Side-chain edits in a minibinder against a rhodanese-like protein

The target is a rhodanese-like domain-containing protein from Mycoplasmatota.

Target sequence: MNEISTYQFFLLYQTKNNIKLIDVRESYEYDQYHIDGSQNIPLQLLLDKHHLFVNSLNHYYLICHNGAKSRIAAIFLANQGISATSIVGGISRWPGRLVKTAKYKSY

Starting binder sequence: MTEREKEVLENLKKIFPNEEDAEIMLEVLKFMFGGKKGSTALIIASSMVKANPELFAEIMEDALDDEKRDPEKAKRLKEAVRKIRERLKKQ

Predicted structure:
Amino acid sequence: MNEISTYQFFLLYQTKNNIKLIDVRESYEYDQYHIDGSQNIPLQLLLDKHHLFVNSLNHYYLICHNGAKSRIAAIFLANQGISATSIVGGISRWPGRLVKTAKYKSY
Amino acid sequence: MTEREKEVLENLKKIFPNEEDAEIMLEVLKFMFGGKKGSTALIIASSMVKANPELFAEIMEDALDDEKRDPEKAKRLKEAVRKIRERLKKQ
């Protein structure tokens, strides 16, 4: 299981353009604040339907609030032959900017 | 106990030699990931069968530390998991 600290990931994310970052928190948590460019796939959805979102040709970085749920996700994906790294410390230790999901009228 | 819960418990018994500890971990998984048509607890238990029990317990304790829905129950379960971790470290 591959792991990287939140601070080391922050440095990496600033220098690379094609990083696939998955936030496994619930959508209401993601919508309030998240790392720009991240994709929200709640842990239960990822465990139930991973093949809809991820594949063995890519490497994924996984984040949650404190690192616990992203470690679960990384172990699960490794068992499926999918390359992933868990971000230890989670978004709670993110030193950079956080963004909010844009909202608009939905009818 | 549902059939799904029995399957989860059987996987947990493969991870935790002490069956009482496996039952405590079942309660943790039900608290964190139960409800709905939850196969999530089974997927987690089966994915982690090869994990050592200390790693499993560490991840569960950290997950409970972040739980906000029922903080009193989360605190009680976290304490139970912490005691399991202490026993495992002495082994």
């Amino acid at each position: 299981m591959n792991e990287i600290s939140t601070y080391q990931f922050f440095l990496l994310y600033q220098t690379k353009n094609n990083i696939k970052l998955i936030d496994v928190r619930e959508s209401y948590e993601y919508d309030q604040y998240h790392i720009d460019g991240s994709q929200n796939i709640p842990l239960q959805l990822l465990l139930d339907k991973h093949h809809l979102f991820v594949n063995s040709l890519n490497h994924y970085y996984l984040i949650c609030h404190n690192g616990a749920k992203s470690r679960i996700a990384a172990i699960f994906l490794a068992n499926q032959g999918i390359s992933a790294t868990s971000i230890v410390g989670g978004i709670s230790r993110w030193p950079g900017r956080l963004v909010k999901t844009a909202k608009y009228k939905s009818y | 106990m549902t059939e799904r819960e029995k399957e989860v418990l059987e996987n947990l018994k493969k991870i935790f030699p002490n069956e009482e500890d496996a039952e405590i971990m079942l309660e943790v998984l039900k608290f964190m990931f139960g409800g709905k048509k939850g196969s999530t607890a089974l997927i987690i238990a089966s994915s982690m069968v090869k994990a050592n029990p200390e790693l499993f317990a560490e991840i569960m304790e950290d997950a409970l530390d972040d739980e906000k829905r029922d903080p009193e129950k989360a605190k009680r379960l976290k304490e139970a998991v912490r005691k399991i971790r202490e026993r495992l470290k002495k082994q």

Every structure and every effect on binding described here is computed, not measured.

1. With p.Ser47His, p.Ile59Thr and p.Asp66Tyr, predicted binding gets much worse than that of the starting design, the first reference. In binder helix 3, His47 loses serine's contacts with target Phe76 and Asn79. In helix 4, Thr59 leaves target Arg71 and Ile72 for Asn66 and Ala68, while Tyr66 gives up a hydrogen bond to target His65. The binder shifts, and no single edit can be blamed.

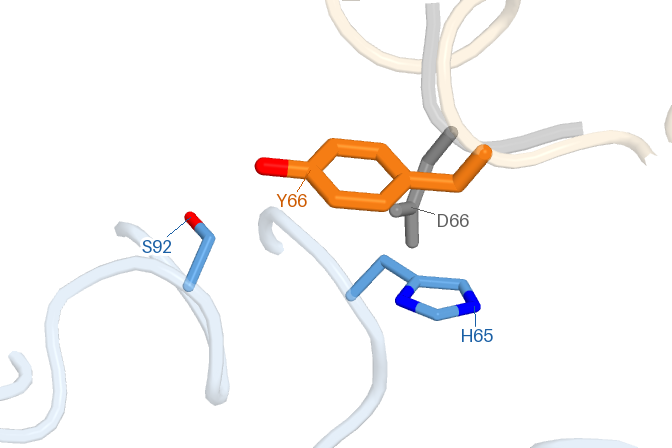
The p.Asp66Tyr edit near target His65 and Ser92, with the old binder overlaid on the new pose, the old side chain gray, the new one orange and target residues blue. Throughout, dashed lines are the polar contacts of just the one model drawn; only those that persist from model to model count as bonds in the text.

2. Together, p.Ile44Lys, p.Ile59Glu and p.Ala63Met are expected to weaken binding sharply. No reliable complex is predicted. Binder Ile44, in helix 3, had rested against target Leu47 and Ile72, and Ile59 against target Arg71 and Ile72. Placing charges on these largely nonpolar surfaces is a plausible cause, though Met63 may contribute.

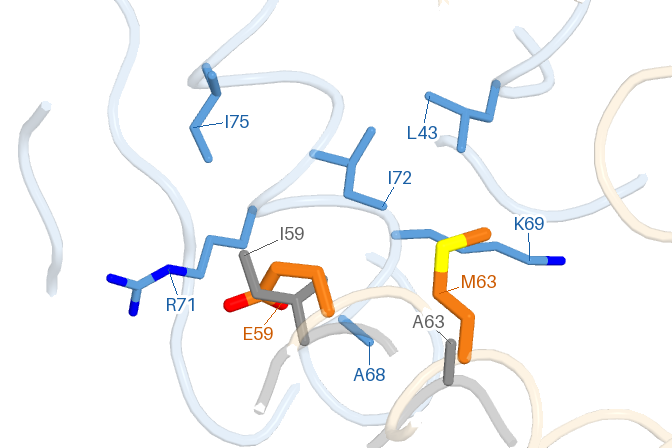
The p.Ile59Glu and p.Ala63Met edits near target Ala68, Lys69, Arg71 and Ile72.

3. For p.Met48Lys, the prediction is greatly reduced binding. The methionine, in binder helix 3, lies against target Ile75; with lysine, no dependable pose emerges. Both side chains are long and flexible, so the likely problem is burying a charge.

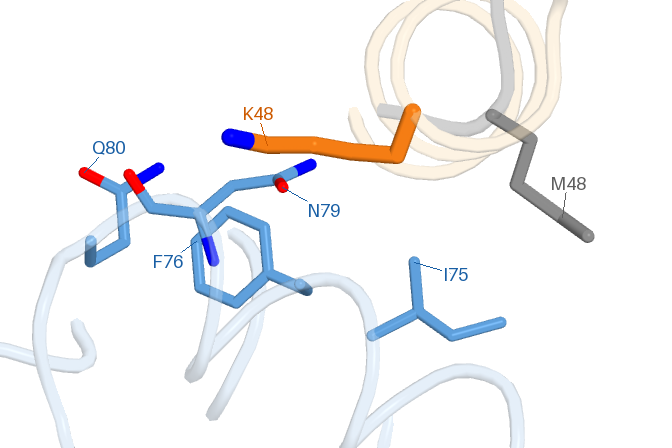
The p.Met48Lys edit, overlaid on the earlier pose, near target Ile75, Phe76, Asn79 and Gln80.

4. In silico, the affinity of the p.Met32Phe variant improves over the reference. In binder helix 2, methionine only grazes target Lys69, whereas the ring settles against it, probably using lysine's hydrocarbon stem. Binder Phe33 and Ser39 gain hydrogen bonds to target Gln44, although Ile43 and Ile44 in the binder lose some packing. This variant becomes the reference.

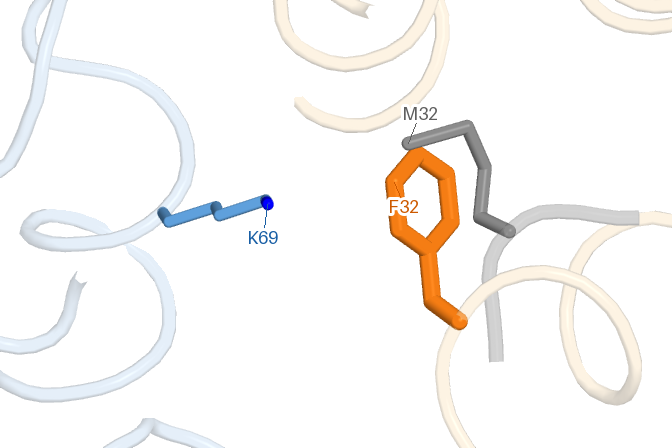
The p.Met32Phe edit beside target Lys69.

5. The variant with p.Asn18Asp, p.Ser39Thr and p.Asp66Glu is modelled as a severely compromised binder. Binder loop position 18 stays clear of the target, but Thr39, also in a loop, loses serine's hydrogen bonds to target Gln44 and Asp48. Glu66 moves from target His65 and Asn66 to Lys69, and the pose shifts. Even conservative edits may upset polar contacts that depend on exact geometry.

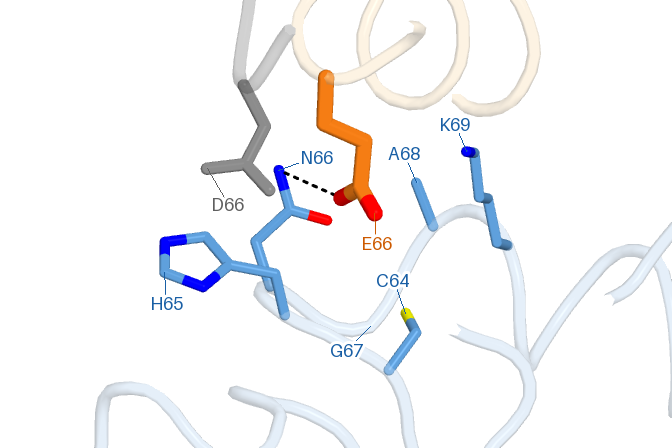
The p.Asp66Glu edit near target His65, Asn66 and Lys69.

6. With p.Ser46Gly, p.Met60Leu and p.Lys83Glu, predicted binding gets better. Binder positions 46 (helix 3) and 83 (helix 5) make no lasting target contact, and Leu60 (helix 4) touches target Ile72 less than methionine does. Binder Phe56 gains packing against target Ile75, which may help, but the contacts do not reveal which edit matters. All three enter the reference.

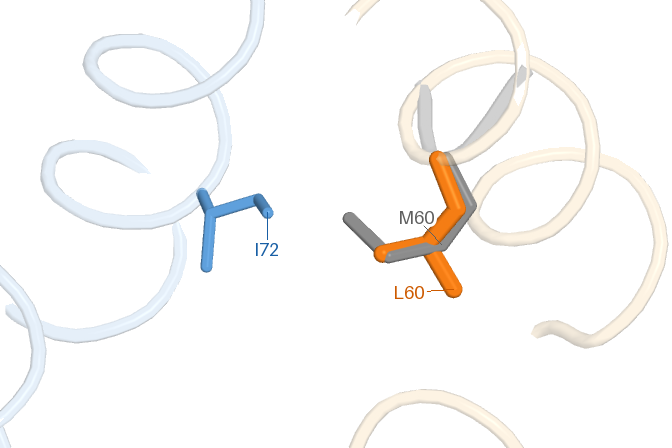
The p.Met60Leu edit beside target Ile72.

7. The edit p.Phe33Ser is expected to weaken binding greatly. Phe33, in binder helix 2, covers target Leu43 and Leu47 and bonds through its backbone to target Gln44. With serine, no reliable complex is predicted, presumably because so small and polar a group cannot cover the leucines.

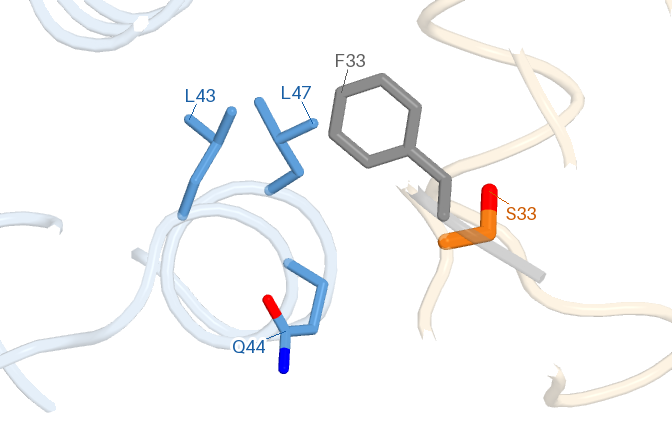
The p.Phe33Ser edit near target Leu43, Gln44 and Leu47.

8. For p.Phe56Asp, the prediction is much reduced binding. The ring, in binder helix 4, sits against target Ile72 and Ile75, and the variant finds no dependable pose. A carboxylate would have to shed water here with nothing gained from the isoleucines.

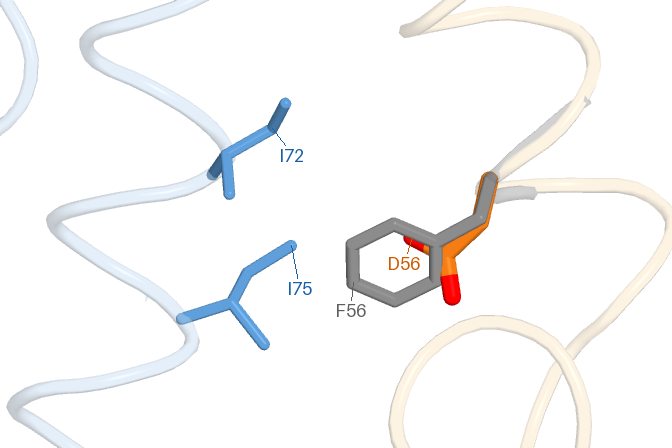
The p.Phe56Asp edit, overlaid on the earlier pose, near target Ile72 and Ile75.

9. In silico, the affinity of the p.Phe33Asn variant falls far below the reference. Again the complex cannot be placed reliably. Asparagine is larger than serine, but its polar amide seems no better suited to target Leu43 and Leu47.

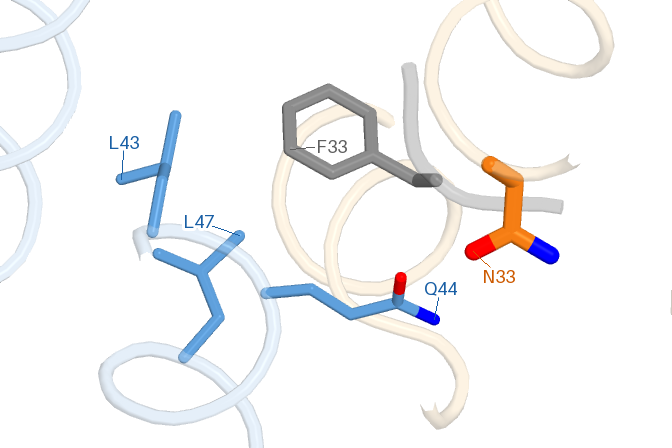
The p.Phe33Asn edit, overlaid on the earlier pose, near target Leu43, Gln44 and Leu47.

10. The variant with p.Ile44Tyr, p.Phe56Tyr and p.Glu58Asp is modelled as a far poorer binder. Binder Tyr44 keeps target Phe76 and hydrogen-bonds to target Asn79, but leaves Leu47. Binder Tyr56 keeps target Ile75 but loses Ile72. The shorter Asp58, in helix 4, forfeits glutamate's salt bridge to target Arg71. One new hydrogen bond apparently cannot offset these combined losses.

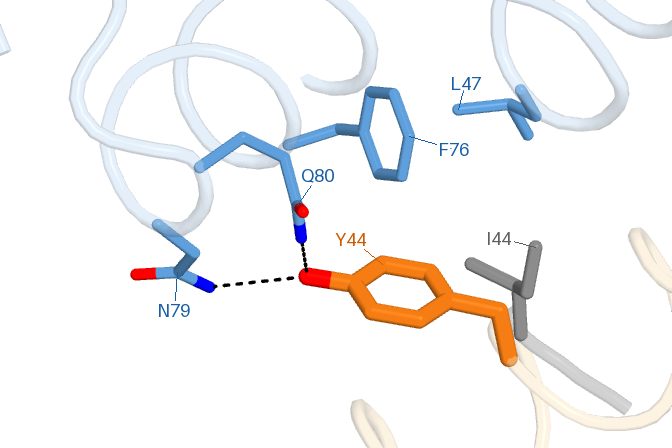
The p.Ile44Tyr edit near target Leu47, Phe76, Asn79 and Gln80.

11. With p.Ala41Ser, p.Leu42Met and p.Ile44Thr, all in binder helix 3, predicted binding stays about where it was. Ser41 preserves alanine's contacts with target Gln44, Leu47 and Asp48 and adds a hydrogen bond to Gln44. Thr44, branched like isoleucine, still meets target Leu47 and Phe76, while Met42 makes no lasting target contact. The reference is unchanged.

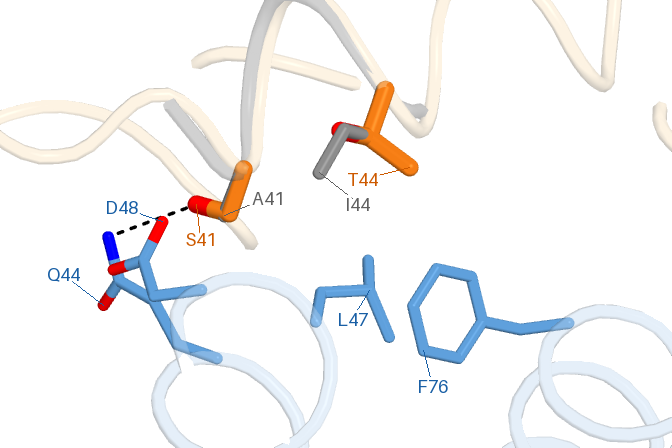
The p.Ala41Ser and p.Ile44Thr edits near target Gln44, Leu47, Asp48 and Phe76.

12. Together, p.Ala41Arg, p.Ile44Val and p.Leu55Glu are expected to weaken binding sharply. Binder Arg41 loses the backbone hydrogen bond to target Asp48, and Val44 moves to target Asn79. Glu55, in helix 4, forms a salt bridge with target Arg71, but the pose shifts and binder Phe33 leaves target Leu43. Since threonine is tolerated at binder position 44, arginine's bulk is a likelier cause than valine, though it is not isolated.

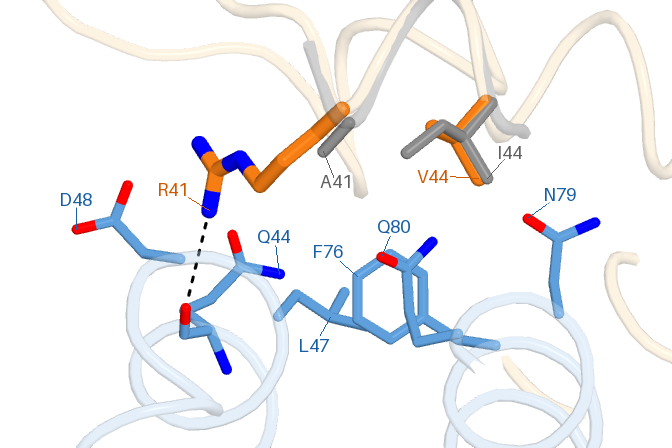
The p.Ala41Arg and p.Ile44Val edits near target Gln44, Leu47, Asp48 and Asn79, with the old binder overlaid on the new pose.

13. For p.Phe33Ala, the prediction is greatly reduced binding. Alanine only brushes target Leu47, the contacts with target Leu43 and Gln44 disappear, and binder Glu58 loses its salt bridge. Being nonpolar is apparently insufficient here; size matters too.

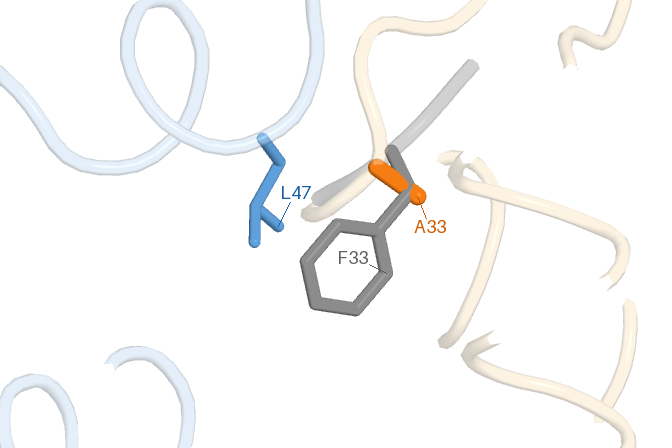
The p.Phe33Ala edit beside target Leu47, with the old binder overlaid on the new pose.

14. In silico, the affinity of the p.Ala41Ile variant declines steeply from the reference. Isoleucine reaches target Leu47 and Phe76 but loses the backbone bond to target Asp48, and binder Phe33 and Ser39 lose their bonds to target Gln44. This suggests that position 41 must stay small for the backbone to approach closely.

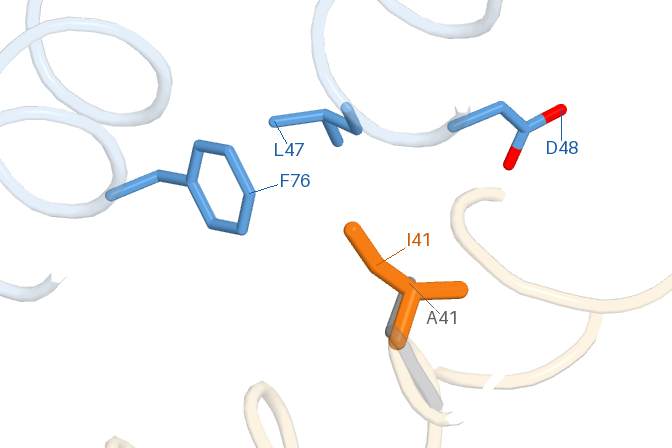
The p.Ala41Ile edit near target Leu47, Asp48 and Phe76, with the old binder overlaid on the new pose.

15. The variant with p.Phe33Leu, p.Asp62Asn and p.Asp66Gly is modelled as a much weaker binder. Binder Leu33 touches target Leu43 and Gln44 but misses Leu47. In helix 4, Asn62 keeps the backbone hydrogen bond to target Asn66, whereas Gly66 loses hold of target His65 and Asn66. The salt bridge to target Arg71 also goes, so several losses may contribute.

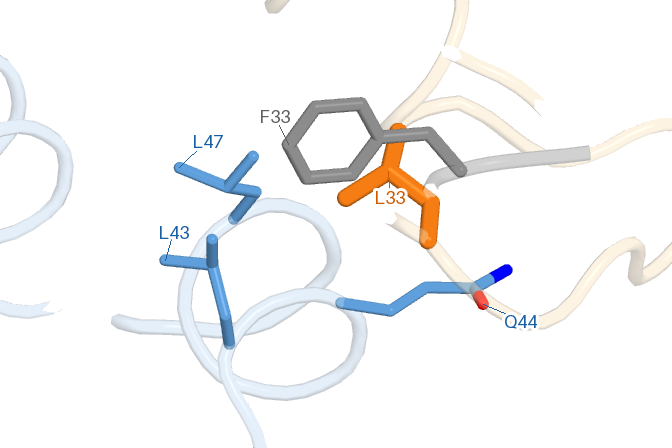
The p.Phe33Leu edit near target Leu43, Gln44 and Leu47.

16. With p.Thr40Val, predicted binding stays roughly the same. In binder helix 3, valine loses threonine's side-chain hydrogen bond to target Asp48 but keeps the backbone one. The hydroxyl therefore seems dispensable. The reference retains threonine.

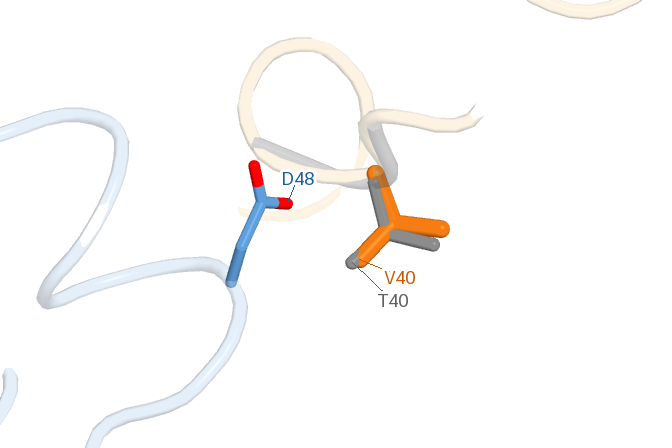
The p.Thr40Val edit beside target Asp48.

17. Together, p.Phe32Met, p.Val81Leu and p.Ile84Val are expected to weaken binding. The restored methionine again only skims target Lys69, and binder Glu58 loses its salt bridge. The other two edits, in helix 5, make no lasting target contact. The result agrees with variant 4 in favoring the ring, though indirect effects remain possible.

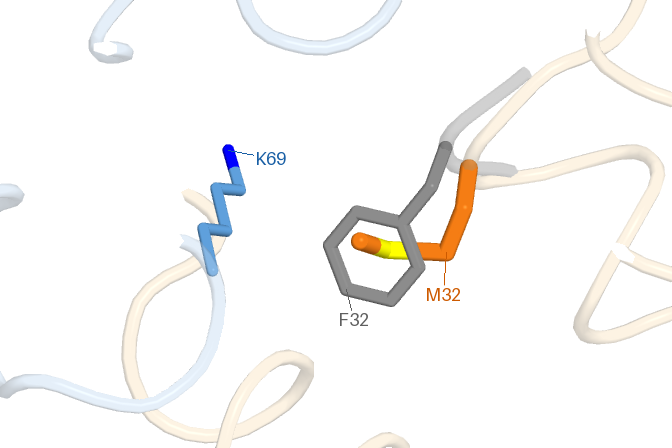
The p.Phe32Met edit beside target Lys69.

18. For p.Phe33Ile, p.Leu55Lys and p.Ala63Val, the prediction is reduced binding. Binder Ile33 retains only target Leu43. In helix 4, Lys55 gains packing against target Ile75, and Val63 against target Ala68 and Lys69. These gains seem not to repay the loss of the ring, two hydrogen bonds to target Asp48 and the salt bridge to target Arg71.

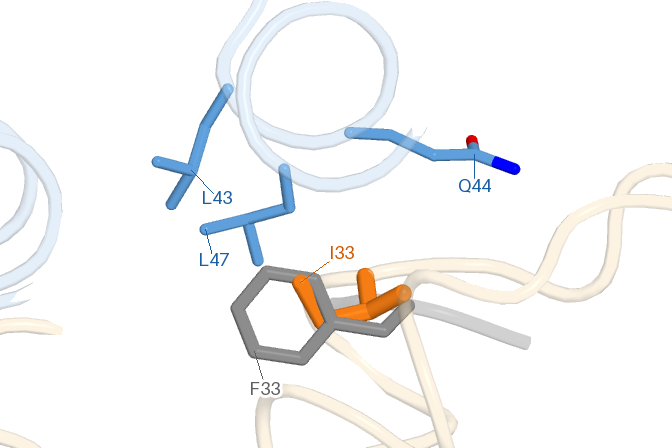
The p.Phe33Ile edit near target Leu43, Gln44 and Leu47.

19. In silico, the affinity of the p.Ile15Thr variant is on par with the reference. Neither side chain, in binder helix 1, makes a lasting target contact, which probably explains the indifference. The edit is not kept.

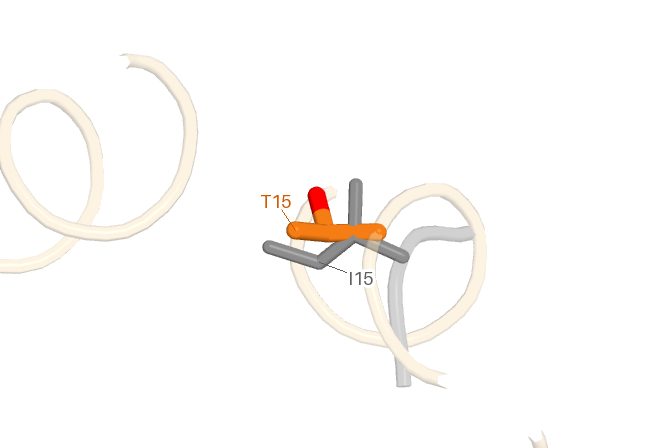
The p.Ile15Thr edit, with no target residue close enough to be drawn.

The best design overall is variant 6, carrying p.Met32Phe, p.Ser46Gly, p.Met60Leu and p.Lys83Glu. Its interface is modelled with confidence, and it is predicted to bind far better than the starting design.

Final binder sequence: MTEREKEVLENLKKIFPNEEDAEIMLEVLKFFFGGKKGSTALIIAGSMVKANPELFAEILEDALDDEKRDPEKAKRLKEAVREIRERLKKQ

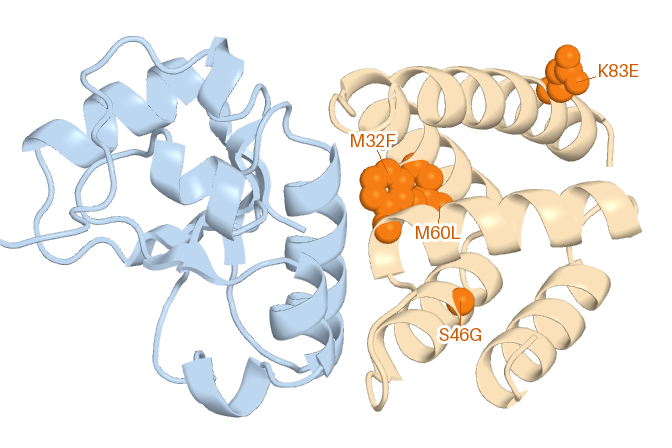
The final complex, with the target pale blue, the binder pale orange and side chains that differ from the start as orange spheres.

The predictions favor a binder that covers the target's nonpolar helical surface. Phenylalanine is preferred at binder position 33, over target Leu43 and Leu47, and at 32, against target Lys69. Binder Met48, Phe56 and Ile59 together cover target Ile72, Ile75 and Phe76. Binder position 44 accepts isoleucine or threonine, while 41 appears to need a small residue such as alanine or serine.

Around this core, the favored design keeps binder Ser39 bonded to target Gln44 and Asp48, Glu58 paired with target Arg71, and Asp66 bonded to target His65, although these three were edited only in combinations. The predictions argue against charge at binder positions 48 and 56, small or polar residues at 33, bulk at 41, and new contacts bought by displacing the existing ones.